A phenylalanine on a short helical stretch, with a second right beside it, marked this site on the Legionella macrophage killing protein with similarity to conjugation protein. The binder was a 91-residue minibinder. Every structure and binding outcome here was predicted by computation, and none was measured in an experiment.

Target sequence: MNRRLTLSLSFILSLFISINTHAADDDNKVIQWTQNTLVTTLSVSYQENPDYYQFIQSCYTYNARTALHDFLGGKMDIIKSRQLTLHPQLKGPAKILESGVINNSNFFDGVQWWRITQVIWIPELNRTVEFAVTVLETTQKTYLIQALDMKLY

Starting binder: QFKLFLFDDDDEYSFYDYRKVEIEQIISSEKATSEESIKKLKKMLKYLAKHIKNPELKAKIKKFLRKLLKNGVKNEEIRKILQEALKKLEQ

The predicted pose of the binder on its target:
Amino acid sequence: MNRRLTLSLSFILSLFISINTHAADDDNKVIQWTQNTLVTTLSVSYQENPDYYQFIQSCYTYNARTALHDFLGGKMDIIKSRQLTLHPQLKGPAKILESGVINNSNFFDGVQWWRITQVIWIPELNRTVEFAVTVLETTQKTYLIQALDMKLY
Amino acid sequence: QFKLFLFDDDDEYSFYDYRKVEIEQIISSEKATSEESIKKLKKMLKYLAKHIKNPELKAKIKKFLRKLLKNGVKNEEIRKILQEALKKLEQ
Repeated sequence: MNRRLTLSLSFILSLFISINTHAADDDNKVIQWTQNTLVTTLSVSYQENPDYYQFIQSCYTYNARTALHDFLGGKMDIIKSRQLTLHPQLKGPAKILESGVINNSNFFDGVQWWRITQVIWIPELNRTVEFAVTVLETTQKTYLIQALDMKLY
Repeated sequence: QFKLFLFDDDDEYSFYDYRKVEIEQIISSEKATSEESIKKLKKMLKYLAKHIKNPELKAKIKKFLRKLLKNGVKNEEIRKILQEALKKLEQ
């Protein structure tokens, strides 16, 4: 009785560990991409970077760019007038709050998504920002930010 | 203070951006073209043409497809797929 239960439980646990390890690799890829993308996004300077707009277009949907523009628009006057170059720094780990496959959208049905938070400190502005982003996976296994929410400290 | 994750079913512009990124990635891998990639491209363009209703966005899609064709798509089957999609959008 106990030996059979122990073997069954060990098998189930082994399957659970294997599934979680594979999911963790996918999670680590999207987290790393998200962190790199947010840092690059916030690495803004009073000296214009001609590639910046193309980068934003490649990483953010229209909805996410609207939110980003609202956030950065208020900061760009300060950045320009004080001739700042921002060096954003990750603070603490990124966290996946939720993930899944979209089932209730005419447009995004079947699309894998993650809701990710990351705290970033911007020393030149003396501001800490907590980001919550929704990241979509393309069929080519690349990523795109669909939604972006920010909290300032 | 965080907004919850929301999808707007009518956000045609974000849908276009999502599909545009996918189409560009398929086209950029043209040298490793496979039958699977060609099927995906057809499906994405059909889906895009079916679901986009906004005339301004349709014009952006047509401009995008014309740019891809101008930039030199060497694979004849991919070129035909882009041309057919453009023709459909012009109707």

That phenylalanine, target Phe107, initially touched Glu12 and Phe15 on the binder's first helix. The binder's opening loop ran along the target's strands.

## Step 1: Tyr13

The edit p.Tyr13His replaced a first-helix ring that rested on target Tyr62. The prediction was essentially unchanged, and the starting design stayed. Histidine kept the contact, suggesting that a smaller ring sufficed.

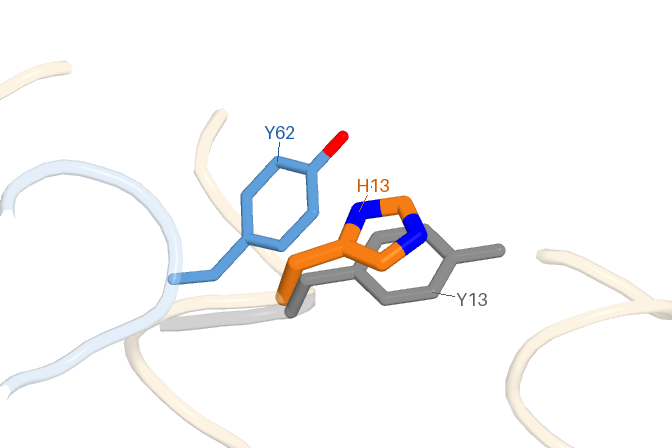
The edit p.Tyr13His beside target Tyr62, with the old side chain gray, the new one orange and target residues blue. Throughout, dashed lines are the polar contacts of just the one model drawn; the text follows the consensus of the predictions, so the two can differ.

## Step 2: Asp17 and Gln25

In p.Asp17Glu + p.Gln25Asn, two first-helix side chains changed length. Asp17 had touched target Thr61, hydrogen-bonded to the Tyr62 backbone and formed a salt bridge with Arg65. Gln25 had touched target Gln140 and hydrogen-bonded to Thr142.

The pair came out far behind in the prediction and was dropped. No reliable binding arrangement emerged. The longer glutamate may have misaligned the polar contacts, but neither edit was tested alone.

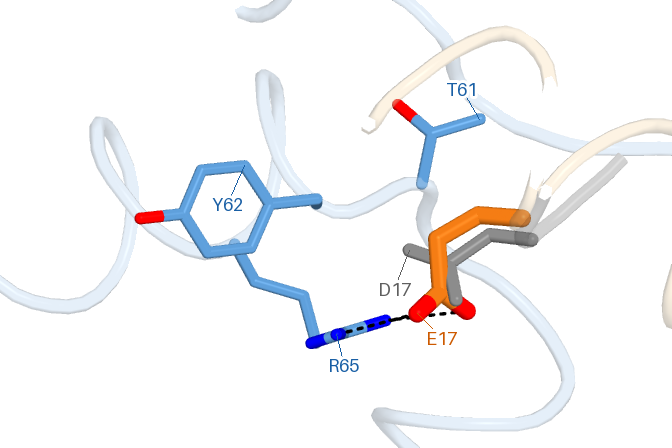
The edit p.Asp17Glu with target Thr61, Tyr62 and Arg65.

## Step 3: Gln25

The edit p.Gln25Tyr put an aromatic ring in place of the amide beside target Gln140 and Thr142. This design fell far behind, with no dependable placement on the target, and was discarded. Tyrosine may have been too bulky for this polar edge.

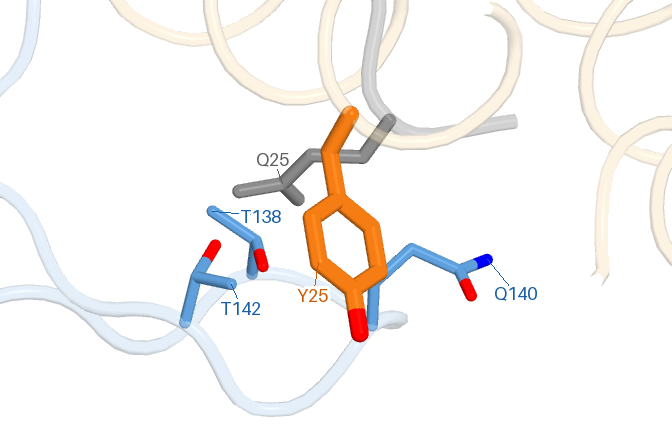
The edit p.Gln25Tyr near target Thr138, Gln140 and Thr142.

## Step 4: Ser14

Before p.Ser14Asp, this first-helix serine hydrogen-bonded to target Thr61 and the Asn63 backbone. The edit came out ahead in the prediction, giving a new best design so far.

Aspartate kept both bonds and added others to target Gln146 and the Tyr62 backbone, while also touching Phe108. Its two carboxylate oxygens probably served this cluster of hydrogen-bond donors better than one hydroxyl could.

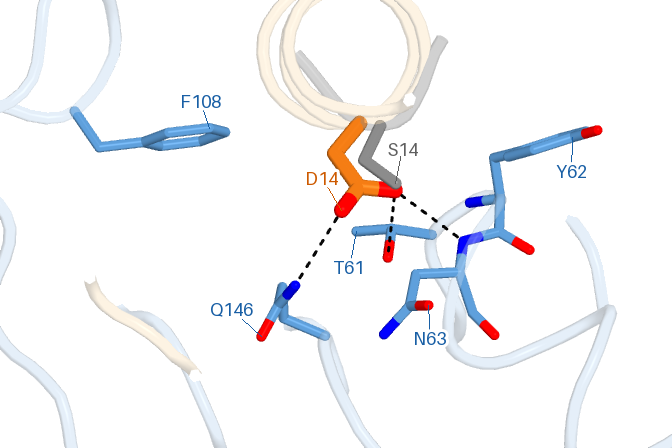
The edit p.Ser14Asp among target Thr61, Tyr62, Asn63, Phe108 and Gln146.

## Step 5: Phe7

In the binder's opening loop, p.Phe7Pro replaced a ring that by then lay against target Phe108 and Gln146. The prediction put it ahead, and it was carried forward.

Proline retained both partners and added target Ile102 and Leu136, while binder Phe2 gained contacts with target Glu130, Ala132 and Asp149. Proline restricts the backbone and may have held the loop in a shape suited to this largely hydrophobic patch.

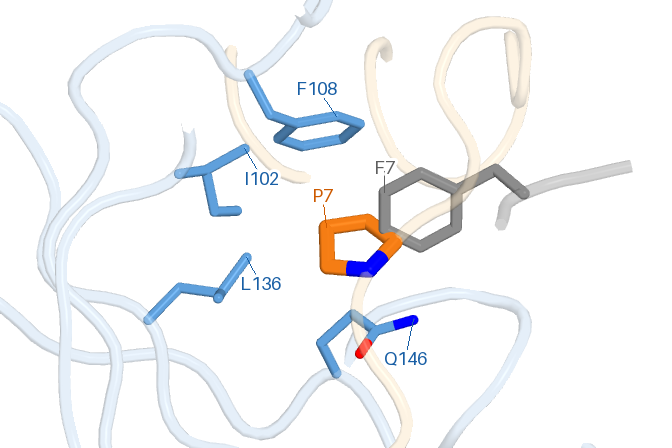
The edit p.Phe7Pro with target Ile102, Phe108, Leu136 and Gln146, the old binder overlaid on the new pose.

## Step 6: Phe2, Asp11 and Tyr13

Next came p.Phe2Tyr + p.Asp11Tyr + p.Tyr13Trp. In the loop, Phe2 had covered target Thr117, Glu130, Ala132 and Asp149 through Lys151, and Asp11 had grazed target Phe107 and Phe108. Binder Tyr13 had leaned on target Tyr62.

The combination landed far behind and was set aside. Tyr11 met target Phe107 and Trp13 stayed on target Tyr62, but Tyr2 kept only target Asp149. Binder Lys3 and Phe5 lost backbone hydrogen bonds to target Arg115 and Thr134, respectively. The loop had apparently loosened, though no single edit could be blamed.

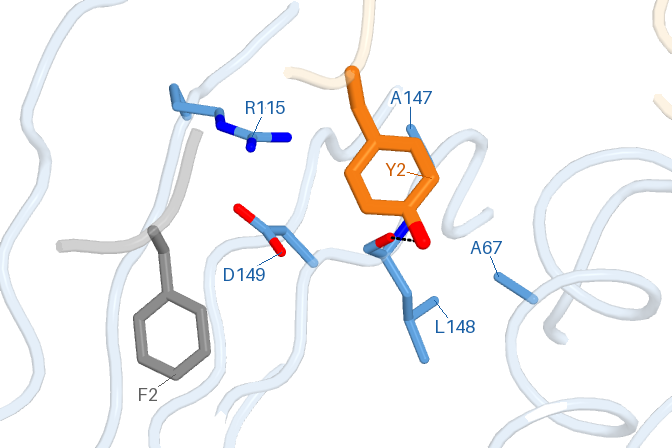
The edit p.Phe2Tyr near target Arg115, Ala147 and Asp149, the old binder overlaid on the new pose.

## Step 7: Arg79

On the binder's fourth helix, p.Arg79Lys changed a residue with no lasting target contact. It came out level with the best design so far and was not kept. Lysine likewise stayed clear of the target and preserved the charge, which probably explained the tie.

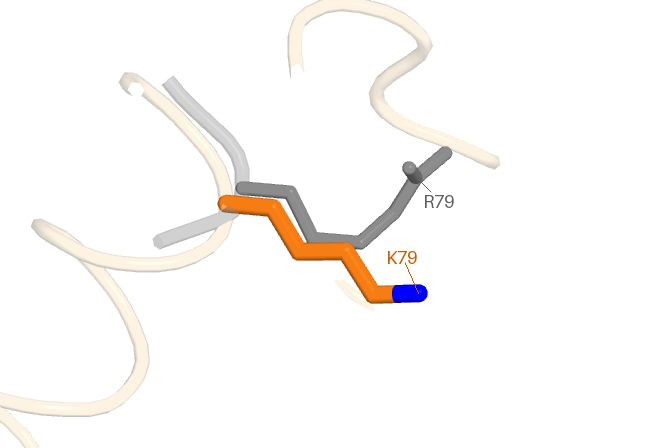
The edit p.Arg79Lys, with no target residue near enough to draw.

## Step 8: Phe5, Asp9 and Phe15

This step combined p.Phe5Asn + p.Asp9Val + p.Phe15Ile. In the loop, Phe5 had touched target Asp149 and made a backbone bond to Thr134, while Asp9 had met target Ser105 and Asn106, bonding to the latter's backbone. Binder Phe15 had rested on target Phe107 and Phe108.

The design came out far behind in the prediction and was dropped. Ile15 still reached both target rings, but Val9 shifted to target Phe108 and Asn5 only brushed target Glu98. Lost loop anchoring was a plausible cause, although the edits' effects could not be separated.

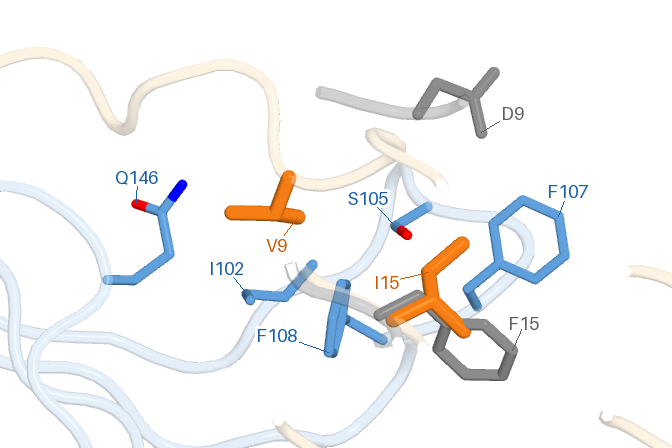
The edits p.Asp9Val + p.Phe15Ile near target Ser105, Phe107 and Phe108, the old binder overlaid on the new pose.

## Step 9: Phe2, Asp17 and His51

The edits p.Phe2Ala + p.Asp17His + p.His51Thr changed the loop ring near target Ala132, the acid paired with target Arg65, and a second-helix histidine that skimmed target Phe107. Together they came out behind and were not retained.

Ala2 made no persistent contact, and Thr51 touched target Phe107. His17 hydrogen-bonded to target Arg65 and the Gln57 and Tyr60 backbones, but the salt bridge was gone. Losing that charge pairing may have contributed.

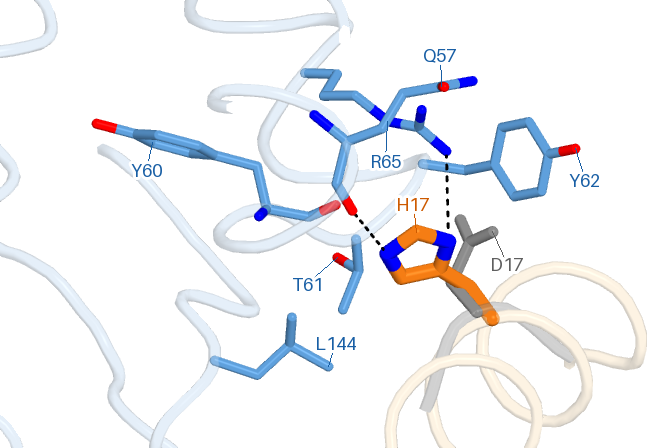
The edit p.Asp17His among target Gln57, Tyr60, Thr61 and Arg65.

## Step 10: Asp8, Phe15 and His51

All three sites in p.Asp8Thr + p.Phe15Met + p.His51Phe lay near the target's paired rings. Loop residue Asp8 had grazed target Phe108, His51 had grazed target Phe107, and Phe15 had pressed on both.

This set moved ahead in the prediction and became the best design so far. Thr8 remained peripheral, Met15 held both rings, and Phe51 settled against target Asn106 and Phe107. Binder Asp9 also gained a bond to the target's Phe107 backbone. Better nonpolar cover may have helped, but the credit belonged to the set.

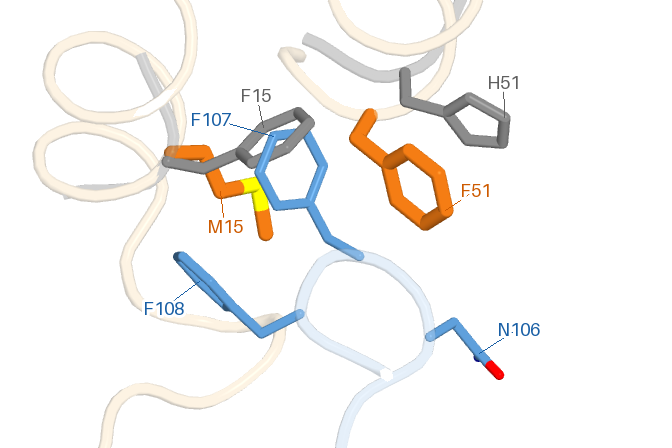
The edits p.Phe15Met + p.His51Phe around target Asn106, Phe107 and Phe108.

## Step 11: Arg19

The edit p.Arg19Gly removed a long, charged first-helix side chain lying against target Phe107. It came out ahead and was adopted.

Glycine scarcely reached the ring, and binder Phe51 lost touch with it, but binder Met44 now met it. Binder Gln25 gained hydrogen bonds to target Thr138 and Thr142. Removing arginine perhaps let the helices settle more favorably, despite glycine's usual cost to helix stability.

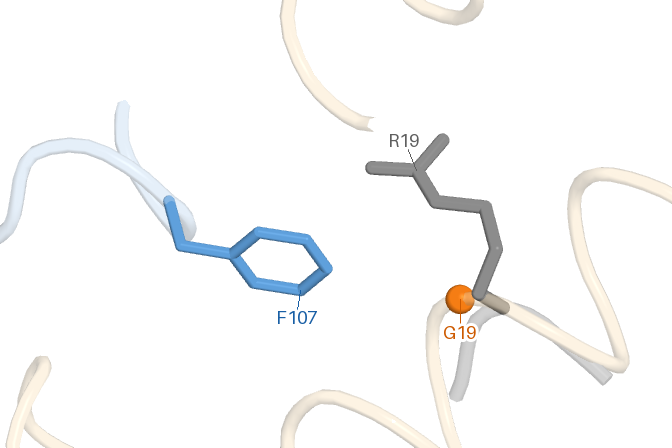
The edit p.Arg19Gly beside target Phe107.

## Step 12: Pro7

With p.Pro7Met, a flexible side chain replaced the loop proline on target Ile102, Phe108, Leu136 and Gln146. The prediction placed it behind, so proline stayed.

Methionine touched the same residues, although contacts earlier in the loop were lost. Since both phenylalanine and methionine trailed proline, its compact, rigid shape probably mattered more than hydrophobic bulk.

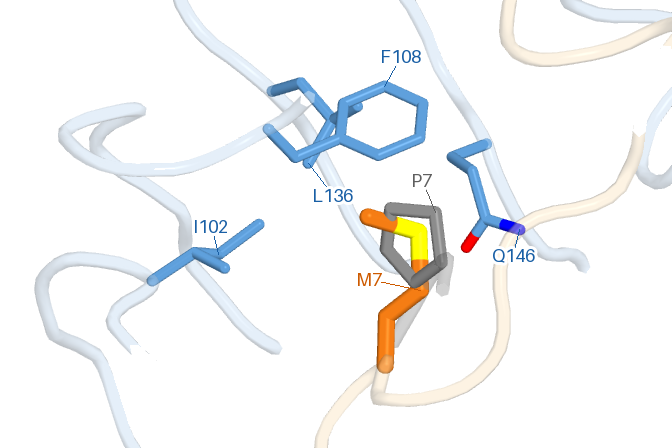
The edit p.Pro7Met with target Ile102, Phe108, Leu136 and Gln146.

## Step 13: Lys40

On the second helix, p.Lys40Thr shortened a residue in faint contact with target Val111 and Thr139. The result was a near tie, and the edit was left out. Threonine rested on target Thr139, a peripheral contact that seemed to add little.

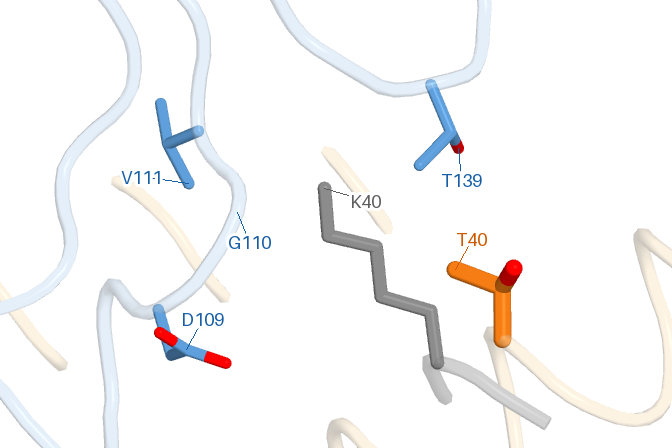
The edit p.Lys40Thr near target Asp109, Gly110, Val111 and Thr139.

## Step 14: Gln25

The edit p.Gln25Ala trimmed a side chain that now hydrogen-bonded to target Thr138 and Thr142 and touched Gln140. It came out neither ahead nor behind, and glutamine remained.

Alanine kept only the contact with target Gln140, so the hydrogen bonds appeared dispensable. Tyrosine's earlier setback therefore looked more like crowding than lost bonding.

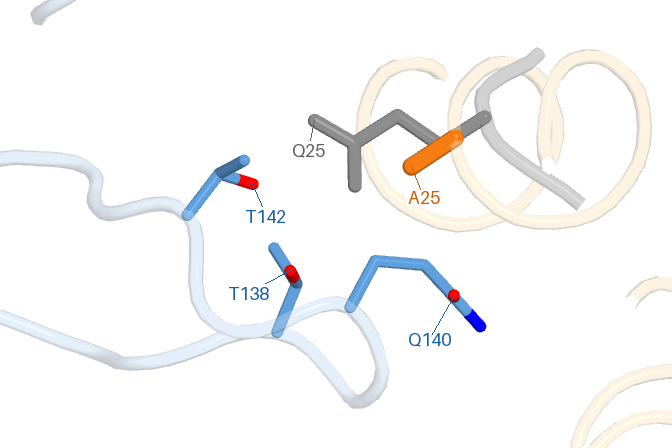
The edit p.Gln25Ala with target Thr138, Gln140 and Thr142.

## Step 15: Phe2 and Leu48

Before p.Phe2Ile + p.Leu48Met, loop residue Phe2 only brushed target Arg115, while second-helix Leu48 lay against target Phe107. The pair came out ahead in the prediction and was kept.

Ile2 had no stable contact, and Met48 stayed on target Phe107. Binder Lys3 traded its backbone bond to target Arg115 for a salt bridge with Glu98 and contact with Trp113, while binder Leu4 left target Trp113 and Arg115. Either the rearranged loop or methionine's flexible fit could have helped; the contacts did not settle which.

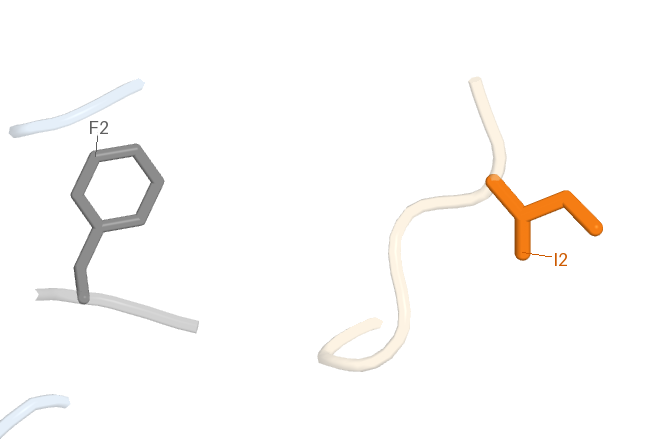
The edit p.Phe2Ile, with the old binder overlaid on the new pose and no target residue near enough to draw.

## The resulting design

The design from step 15 was the best overall, far ahead of the start in the prediction. It carried p.Phe2Ile + p.Phe7Pro + p.Asp8Thr + p.Ser14Asp + p.Phe15Met + p.Arg19Gly + p.Leu48Met + p.His51Phe, and its interface was modelled with confidence.

Final binder: QIKLFLPTDDDEYDMYDYGKVEIEQIISSEKATSEESIKKLKKMLKYMAKFIKNPELKAKIKKFLRKLLKNGVKNEEIRKILQEALKKLEQ

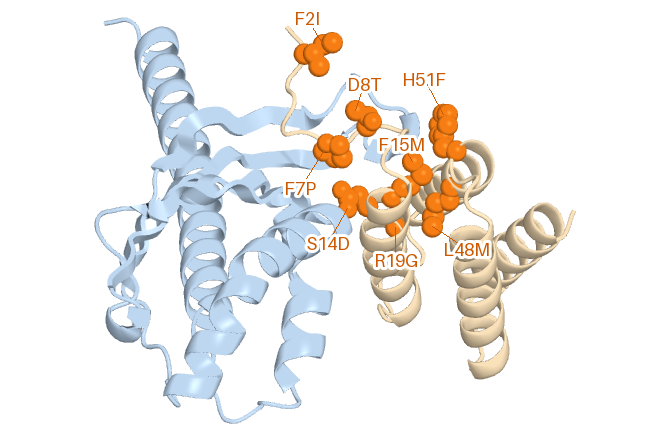
The final complex, with the target pale blue, the binder pale orange and side chains that differ from the start as orange spheres.

The predictions favored short acidic side chains at binder positions 14 and 17, facing target Thr61 through Arg65. Around target Phe107 and Asn106, they favored a largely nonpolar surface of binder Met15, Met44, Tyr47, Met48 and Phe51, with glycine preferred to arginine at 19. Binder Tyr18, reaching from target Phe108 to Leu144, and binder Glu22, bonded to target Thr139, also carried the modelled interface but were never edited.

In the binder's loop, the favored arrangement had proline at 7, Asp9 bonded to target Ser105 and Asn106, and the Phe5 backbone bonded to target Thr134. The predictions argued against a bulky ring at 25, larger hydrophobic residues at 7 and, on the weaker evidence of combined edits, replacing Asp17 or those loop anchors at 5 and 9.